# Refining a minibinder against an Idiomarinaceae toxin

The target, a toxin from Idiomarinaceae (possibly just one domain): MRIKISPLAKNDIKAIARYTEQRWGRSKRQSYLKALDSRIMQLADFPESGVACDEILPNYRKLSFNQHLIFYRRLNVESLLIVRILHQSMDVKL

The starting binder, 90 residues long: SRYLRILIELQEAEMEMMIEGEAEEGEGFSEDVANYKRFFRRIHEAEDVEALLRVYEELYALAKNPEFRQLLGEFIRVLREERRRREREA

This is the structural model for those sequences.
């Protein structure tokens, strides 16, 4: 199974990197991003490891990673799409 | 509100994926993308299911490209189901 990352999920990762470095420094940012990448790559072997979240969108799954939720779905027979990586406390009026 | 915010974020990601993959192919695609961008603020400002459904229905009425219409139709279907679910709970 291949992992594809949506354009907005790439931006989510960049925002997480900036936040983590600003808050805890470069060393912590590097280890956090490595752990995040490792968790995402594990979905290639275990695509069903996330929790189904049909109450939001059909065929979506969410996987917890620290304070974030990784939202993903199958893109095609060979690929999973990481759609967004959103903070768990996302309940904001924007 | 959390449901709606997450839904908007995920639907935007789906739309951007479709747009990136359709480099000016098909009749009406550029026009449909332009309309989506004009409605972008209204999508993100929607505060309830009815408001968001109204915006997507307007976009669908303008849409000419089949893939664009198909994706909007899926968005509309999700919101109509959520509206029905809330009516049953009322």
């Amino acid at each position: 199974m291949r992992i594809k990352i949506s354009p907005l999920a790439k931006n989510d990762i960049k925002a997480i990197a900036r936040y983590t470095e600003q808050r805890w420094g470069r060393s912590k940012r590097q280890s956090y991003l490595k752990a995040l990448d490792s968790r995402i790559m594990q979905l290639a072997d275990f695509p069903e490891s996330g929790v189904a979240c049909d109450e939001i969108l059909p065929n979506y799954r969410k996987l917890s990673f620290n304070q974030h939720l990784i939202f993903y779905r199958r893109l095609n027979v060979e690929s999973l799409l990481i759609v967004r990586i959103l903070h768990q406390s996302m309940d904001v009026k924007l | 509100s959390r449901y709606l915010r997450i839904l908007i974020e995920l639907q935007e990601a789906e739309m951007e994926m479709m747009i990136e993959g359709e480099a000016e192919e098909g009749e009406g695609f550029s026009e449909d993308v332009a309309n989506y961008k004009r409605f972008f603020r209204r999508i993100h400002e929607a505060e309830d299911v009815e408001a968001l459904l109204r915006v997507y229905e307007e976009l669908y009425a303008l849409a000419k490209n089949p893939e664009f219409r198909q994706l909007l139709g899926e968005f509309i279907r999700v919101l109509r189901e959520e509206r029905r679910r809330r009516e049953r709970e009322a």

The binder lays its first helix across the target's strands and neighbouring loops. There the target presents a hydrophobic patch (Ile56, Leu57, Tyr60, Phe71), the positively charged Arg73 and Arg84, and a helical edge at Pro7 and Leu8.

All structures and binding effects here are computed predictions, with nothing measured in a lab. Each trial modifies the incumbent, meaning the best design so far.

## The first helix and the target's arginines

Trial 1 is E14I. Binder Glu14 forms a hydrogen bond with target Tyr60 and a salt bridge with Arg73. With this change, the predicted complex seems far more loosely bound. No reliable pose emerges, probably because isoleucine can supply neither polar interaction.

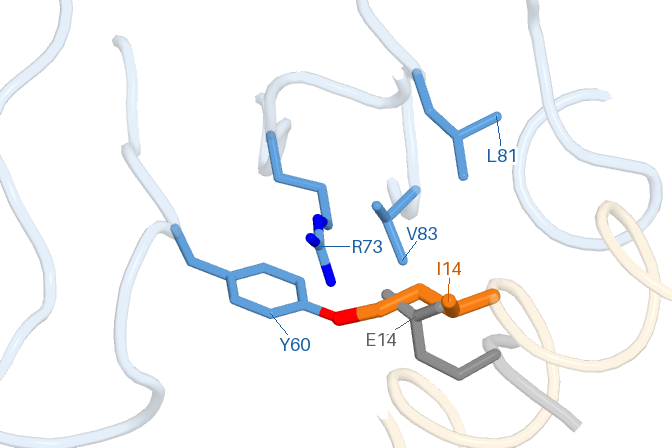
E14I near target Tyr60 and Arg73, with the old side chain gray, the new one orange and target residues blue. The close-ups each come from a single predicted structure, whose polar contacts are dashed; the text counts only contacts that most of the models share.

Trial 2 pairs R5T with L10P. Binder Arg5 has no stable contact, while Leu10 nestles among target Leu57, Tyr60, Phe71, Val83 and Arg84. This variant is predicted to bind much more weakly than the incumbent, and its placement is uncertain. Proline plausibly both distorts the helix and removes central packing, though its effect is not separated from R5T.

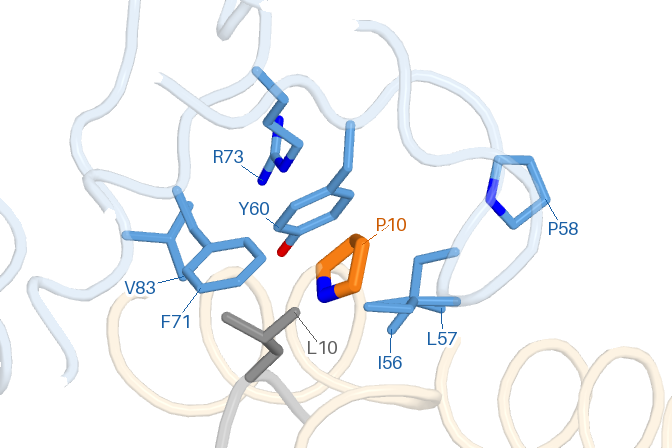
L10P overlaid on the earlier pose, near target Leu57, Tyr60 and Phe71.

Trial 3, E14Y, puts an aromatic ring in place of the glutamate facing target Tyr60 and Arg73. In its presence, modelled binding appears greatly diminished, with no dependable pose. Tyrosine can form hydrogen bonds but is bulky and neutral, so together with E14I this suggests that the carboxylate matters.

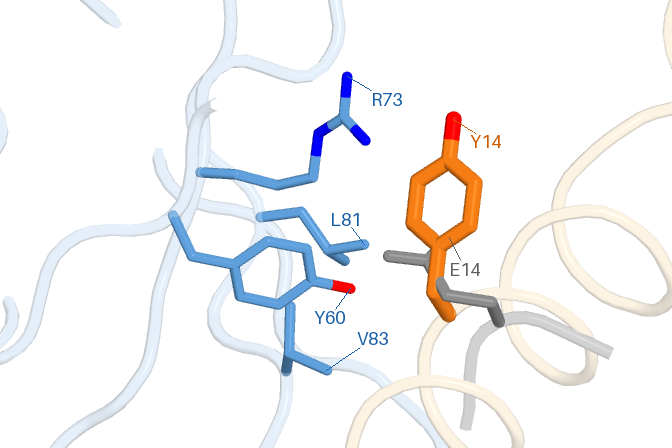
E14Y beside target Tyr60, Arg73, Leu81 and Val83.

Trial 4 combines S1K, R2S and E9W. Binder Ser1 has no regular partner, and Arg2 hydrogen-bonds to the backbone of target Gln88. Binder Glu9 lies against target Leu86 and Arg84, making a salt bridge and a backbone hydrogen bond with the latter. Against the incumbent, this variant is at a plain disadvantage in predicted binding. Its contacts cannot be read reliably. Losing the salt bridge is a reasonable suspect, but the other changes may contribute.

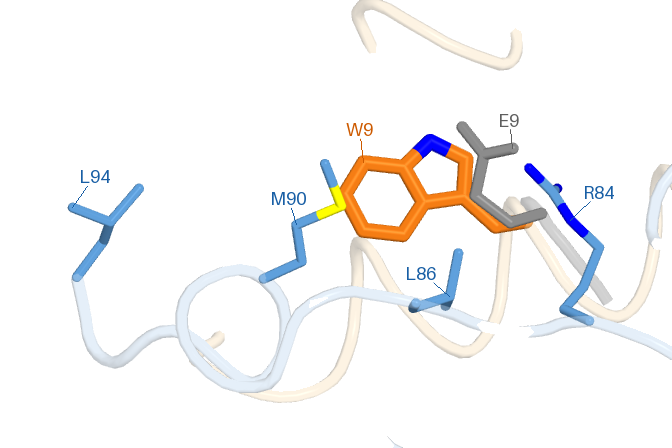
E9W beside target Arg84, Leu86 and Met90.

Trial 5 brings L7F, E14L and V78D. Binder Leu7 and Val78, the latter on the fourth helix, both touch target Leu57, while Glu14 engages Tyr60 and Arg73. With these changes, the modelled complex seems much looser and has no trustworthy arrangement. Removing the Glu14 charge and placing an aspartate by a hydrophobic surface could both be costly.

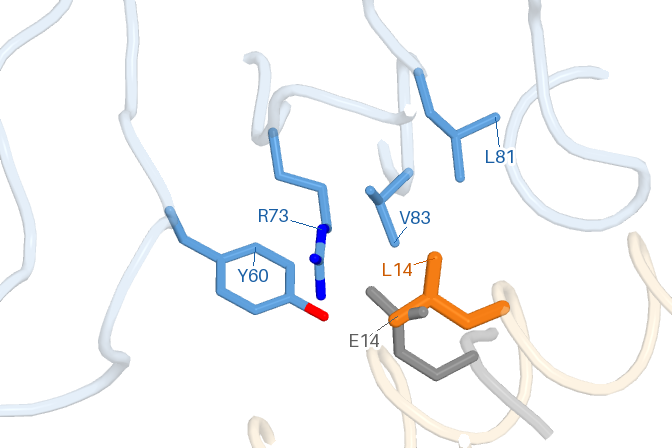
E14L near target Tyr60 and Arg73.

## The middle of the helix, from target Tyr60 to Leu8

Trial 6 makes L10H, A13E and E20D. Binder Leu10 occupies the hydrophobic patch, Ala13 meets target Leu8 and Arg84, and Glu20 rests on target Pro7. This design is expected to bind far more weakly than the incumbent. Its pose is unresolved, but histidine may be too polar for the patch and glutamate too large for position 13.

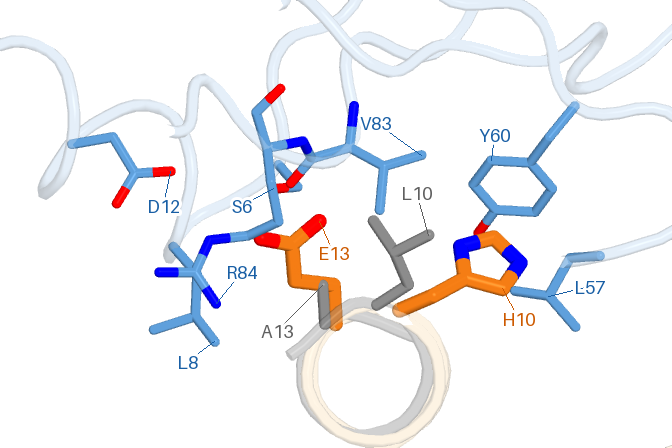
L10H and A13E overlaid on the earlier pose, near target Leu8, Tyr60 and Arg84.

Trial 7 uses L10R and E14R, replacing the leucine in the patch and the acid paired with target Arg73. With both present, predicted binding appears sharply reduced, and no clear docking results. Burying one positive charge and setting another beside Arg73 would both be unfavorable.

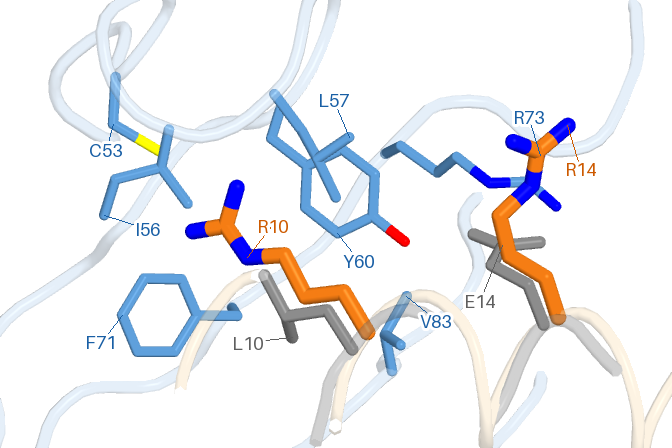
L10R and E14R overlaid on the earlier pose, near target Leu57, Phe71 and Arg73.

Trial 8, A13G, removes the binder methyl group that touches target Leu8 and Arg84. In predicted binding, the advantage goes to the variant, which replaces the starting design as incumbent. Gly13 only grazes target Ser6, Leu8, Val83 and Arg84, while binder Glu14 gains packing against Arg73. Glycine usually costs helix stability, but here it may let the helix settle closer.

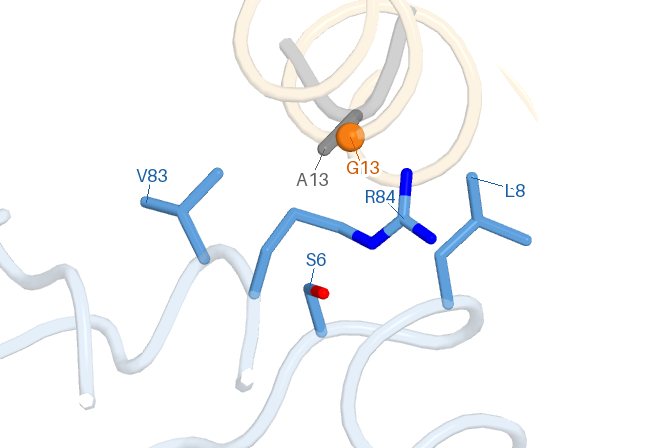
A13G among target Ser6, Leu8, Val83 and Arg84.

## The end of the first helix and its loop

Trial 9 is M17E. Binder Met17 leans on target Ser6, Pro7 and Leu81. With glutamate there, the computed complex seems about as tightly bound, so the change is not kept. Glu17 retains Leu81 and forms a salt bridge with target Lys4, perhaps just offsetting the lost Ser6 and Pro7 contacts.

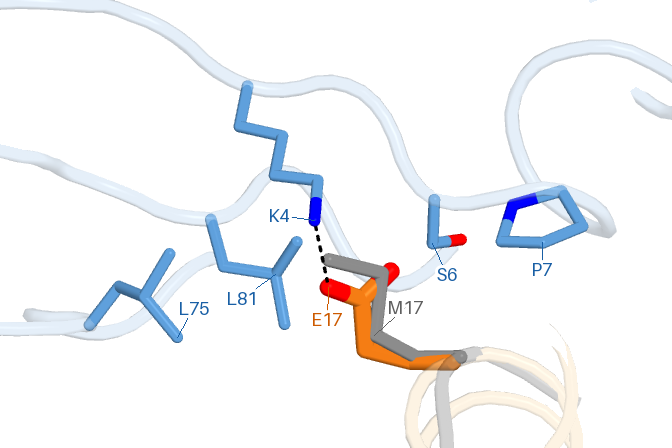
M17E near target Lys4, Ser6, Pro7 and Leu81.

Trial 10, A23G, alters a binder loop residue with no lasting target contact. This variant is predicted to bind about as strongly as the incumbent, which stays. Gly23 finds no partner either, which likely explains the tie.

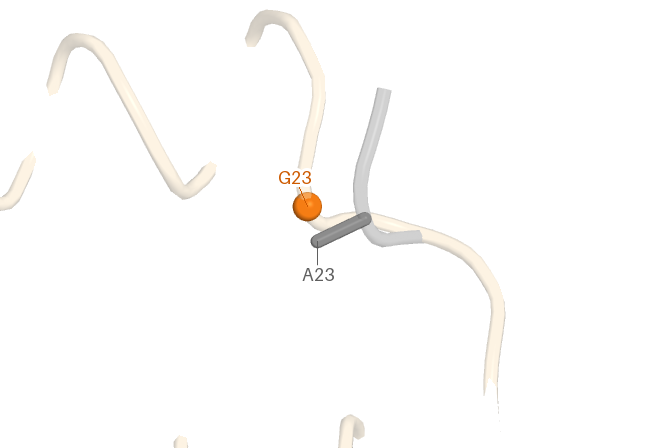
A23G, with no target residue close enough to draw.

## Around target Arg84

Trial 11 joins G13K and E14I. Binder Gly13 skims the surface around target Leu8 and Arg84, and Glu14 holds Tyr60 and Arg73. In their presence, modelled binding appears heavily diminished, without a credible pose. E14I was already damaging alone, so any crowding by lysine remains a guess.

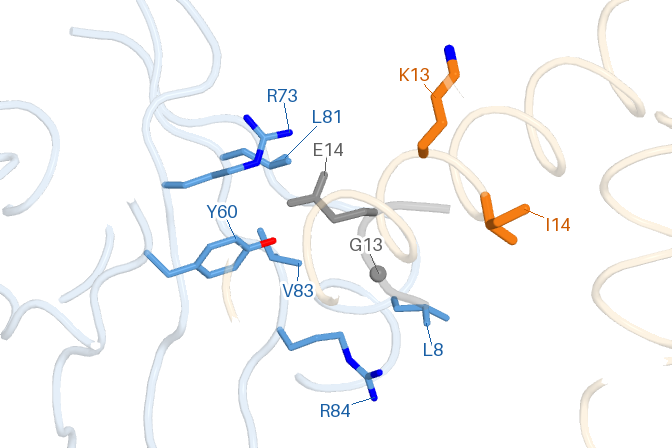
G13K and E14I overlaid on the earlier pose, near target Leu8, Arg73 and Arg84.

Trial 12, E9D, shortens the binder acid that pairs with target Arg84 and touches Leu86 and Met90. The binding prediction favors the incumbent by a wide margin, and the variant cannot be placed with confidence. Since the charge is unchanged, glutamate's extra methylene probably supplies needed reach and packing. Aspartate is also less suited to helices.

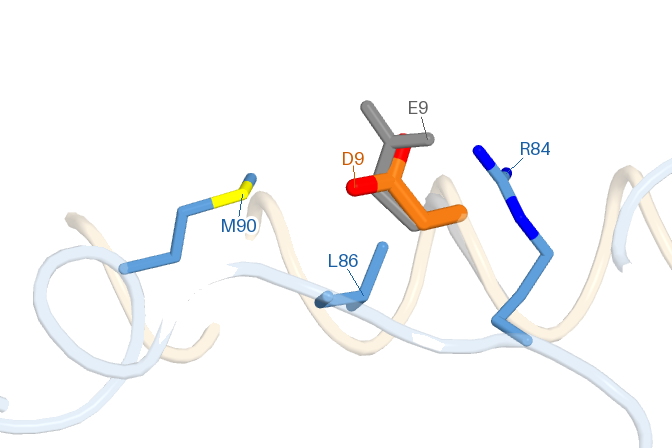
E9D beside target Arg84, Leu86 and Met90.

## The fourth helix and the edges of the site

Trial 13 combines M17E, L71K and R88A. Binder Met17 contacts target Ser6, Pro7 and Leu81, while Leu71 and Arg88 on the fourth helix have no consistent partners. With these changes, the predicted complex seems more tightly bound, and all three carry forward.

Binder Glu17 again bridges to target Lys4 and touches Leu81, while Lys71 sits near the like-charged target Arg73. New packing joins binder Leu7, Phe75 and Val78 to target Ile56, Leu57 and Pro58 respectively, although binder Glu9 loses its packing against Arg84. Because M17E alone tied, the gain seems to involve the fourth-helix changes, perhaps through a small repositioning.

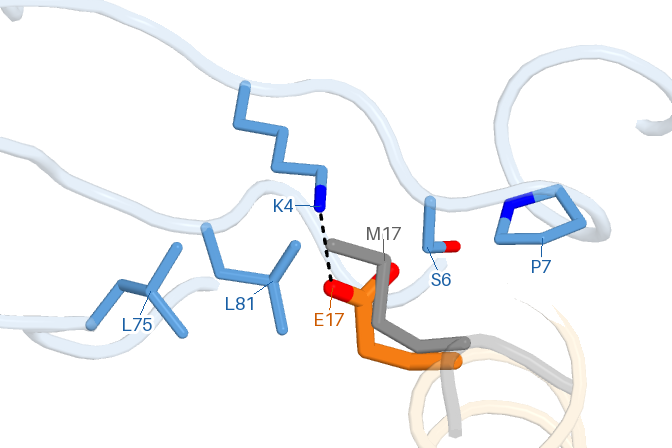
M17E beside target Lys4, Pro7 and Leu81.

Trial 14 makes G21S in a binder loop and K37R on the second helix, neither position being in steady contact with the target. This design is predicted to bind more strongly than the incumbent and takes its place. Ser21 brushes target Lys4 and Arg37 has no stable partner, so the contacts do little to explain the gain.

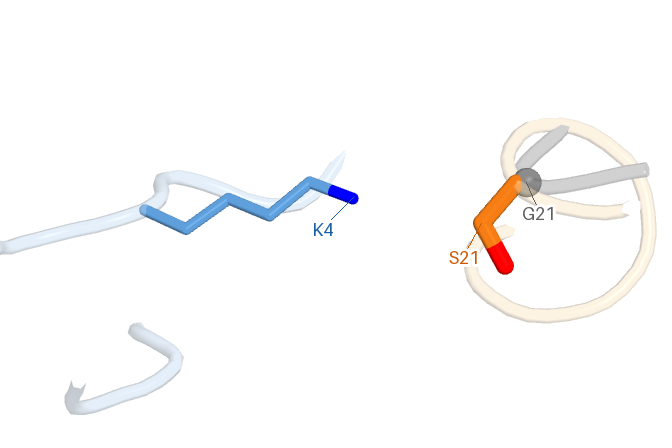
G21S near target Lys4.

Trial 15 introduces G13F, F75I and V78L. Binder Gly13 lightly meets target Leu8, Val83 and Arg84. Binder Phe75 and Val78 cover target Leu57, with Val78 also reaching Pro58. In the presence of these changes, computed binding appears greatly diminished, and the incumbent stays. No convincing pose is found. A ring at position 13 may wedge the helix away, though the other changes could also disturb packing.

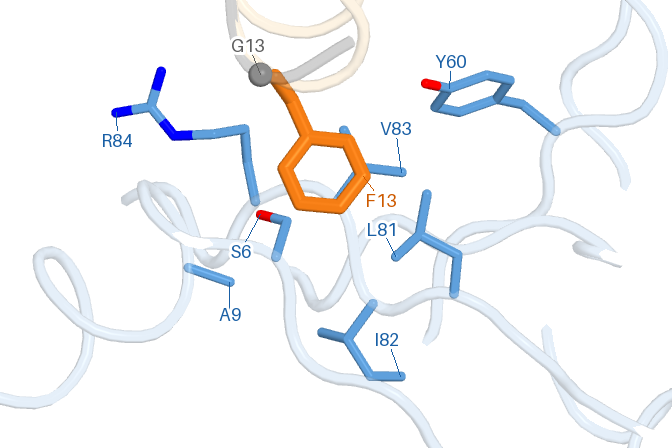
G13F overlaid on the earlier pose, near target Ser6, Val83 and Arg84.

Trial 16 is Y3D. Binder Tyr3, early in the first helix, rests against target Ile56 and hydrogen-bonds to the backbone of Glu55. Compared with the incumbent, the variant has the advantage in predicted binding, and the change is kept. Asp3 gives up those contacts and makes only glancing ones with target Lys93 and Leu94. Attraction to Lys93 may help, but such faint contact is thin evidence.

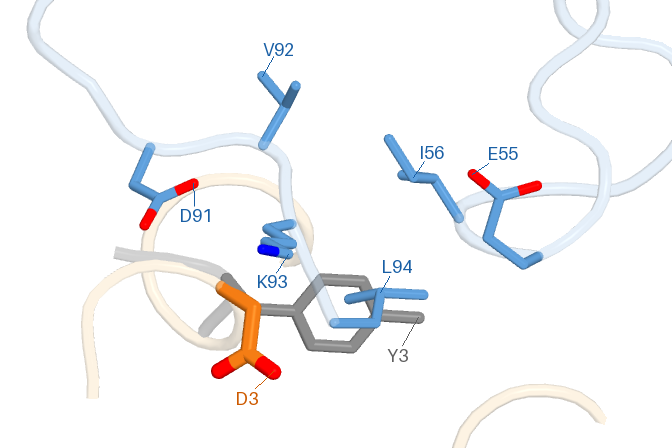
Y3D near target Glu55, Ile56, Lys93 and Leu94.

## The interface as a whole

The best design carries Y3D, A13G, M17E, G21S, K37R, L71K and R88A. It is predicted to bind far better than the start, with a confidently modelled interface.

Its sequence: SRDLRILIELQEGEMEEMIESEAEEGEGFSEDVANYRRFFRRIHEAEDVEALLRVYEELYALAKNPEFRQKLGEFIRVLREERRRREAEA

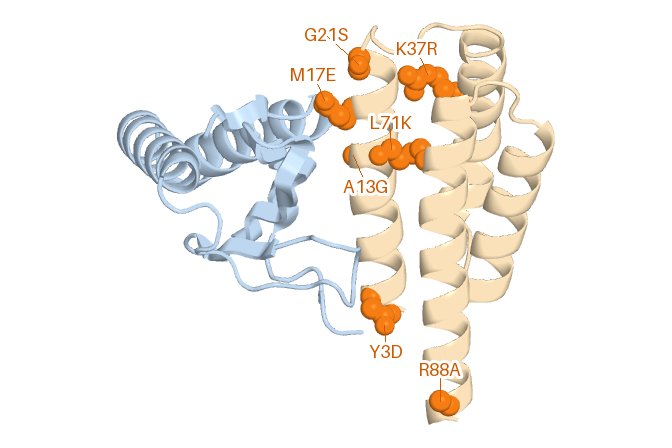
The final complex, with the target pale blue, the binder pale orange and side chains that differ from the start as orange spheres.

The predictions favor a binder helix with glutamates at positions 9 and 14, the first reaching target Arg84 and the second Tyr60 and Arg73. Single changes support both, as they do glycine at 13. Binder Ile6, Leu7 and Leu10 cover the hydrophobic patch, joined by Phe75 and Val78 around target Leu57, although the case for these nonpolar side chains rests on contacts and, for all but Ile6, combined changes. At the edges, aspartate is favored over tyrosine at 3, and position 17 accepts methionine or a glutamate paired with target Lys4.

The same predictions argue against shortening the acid at 9 or replacing the one at 14. More tentatively, since those changes never came alone, they disfavor large side chains at 13 and proline, polar or charged residues at 10.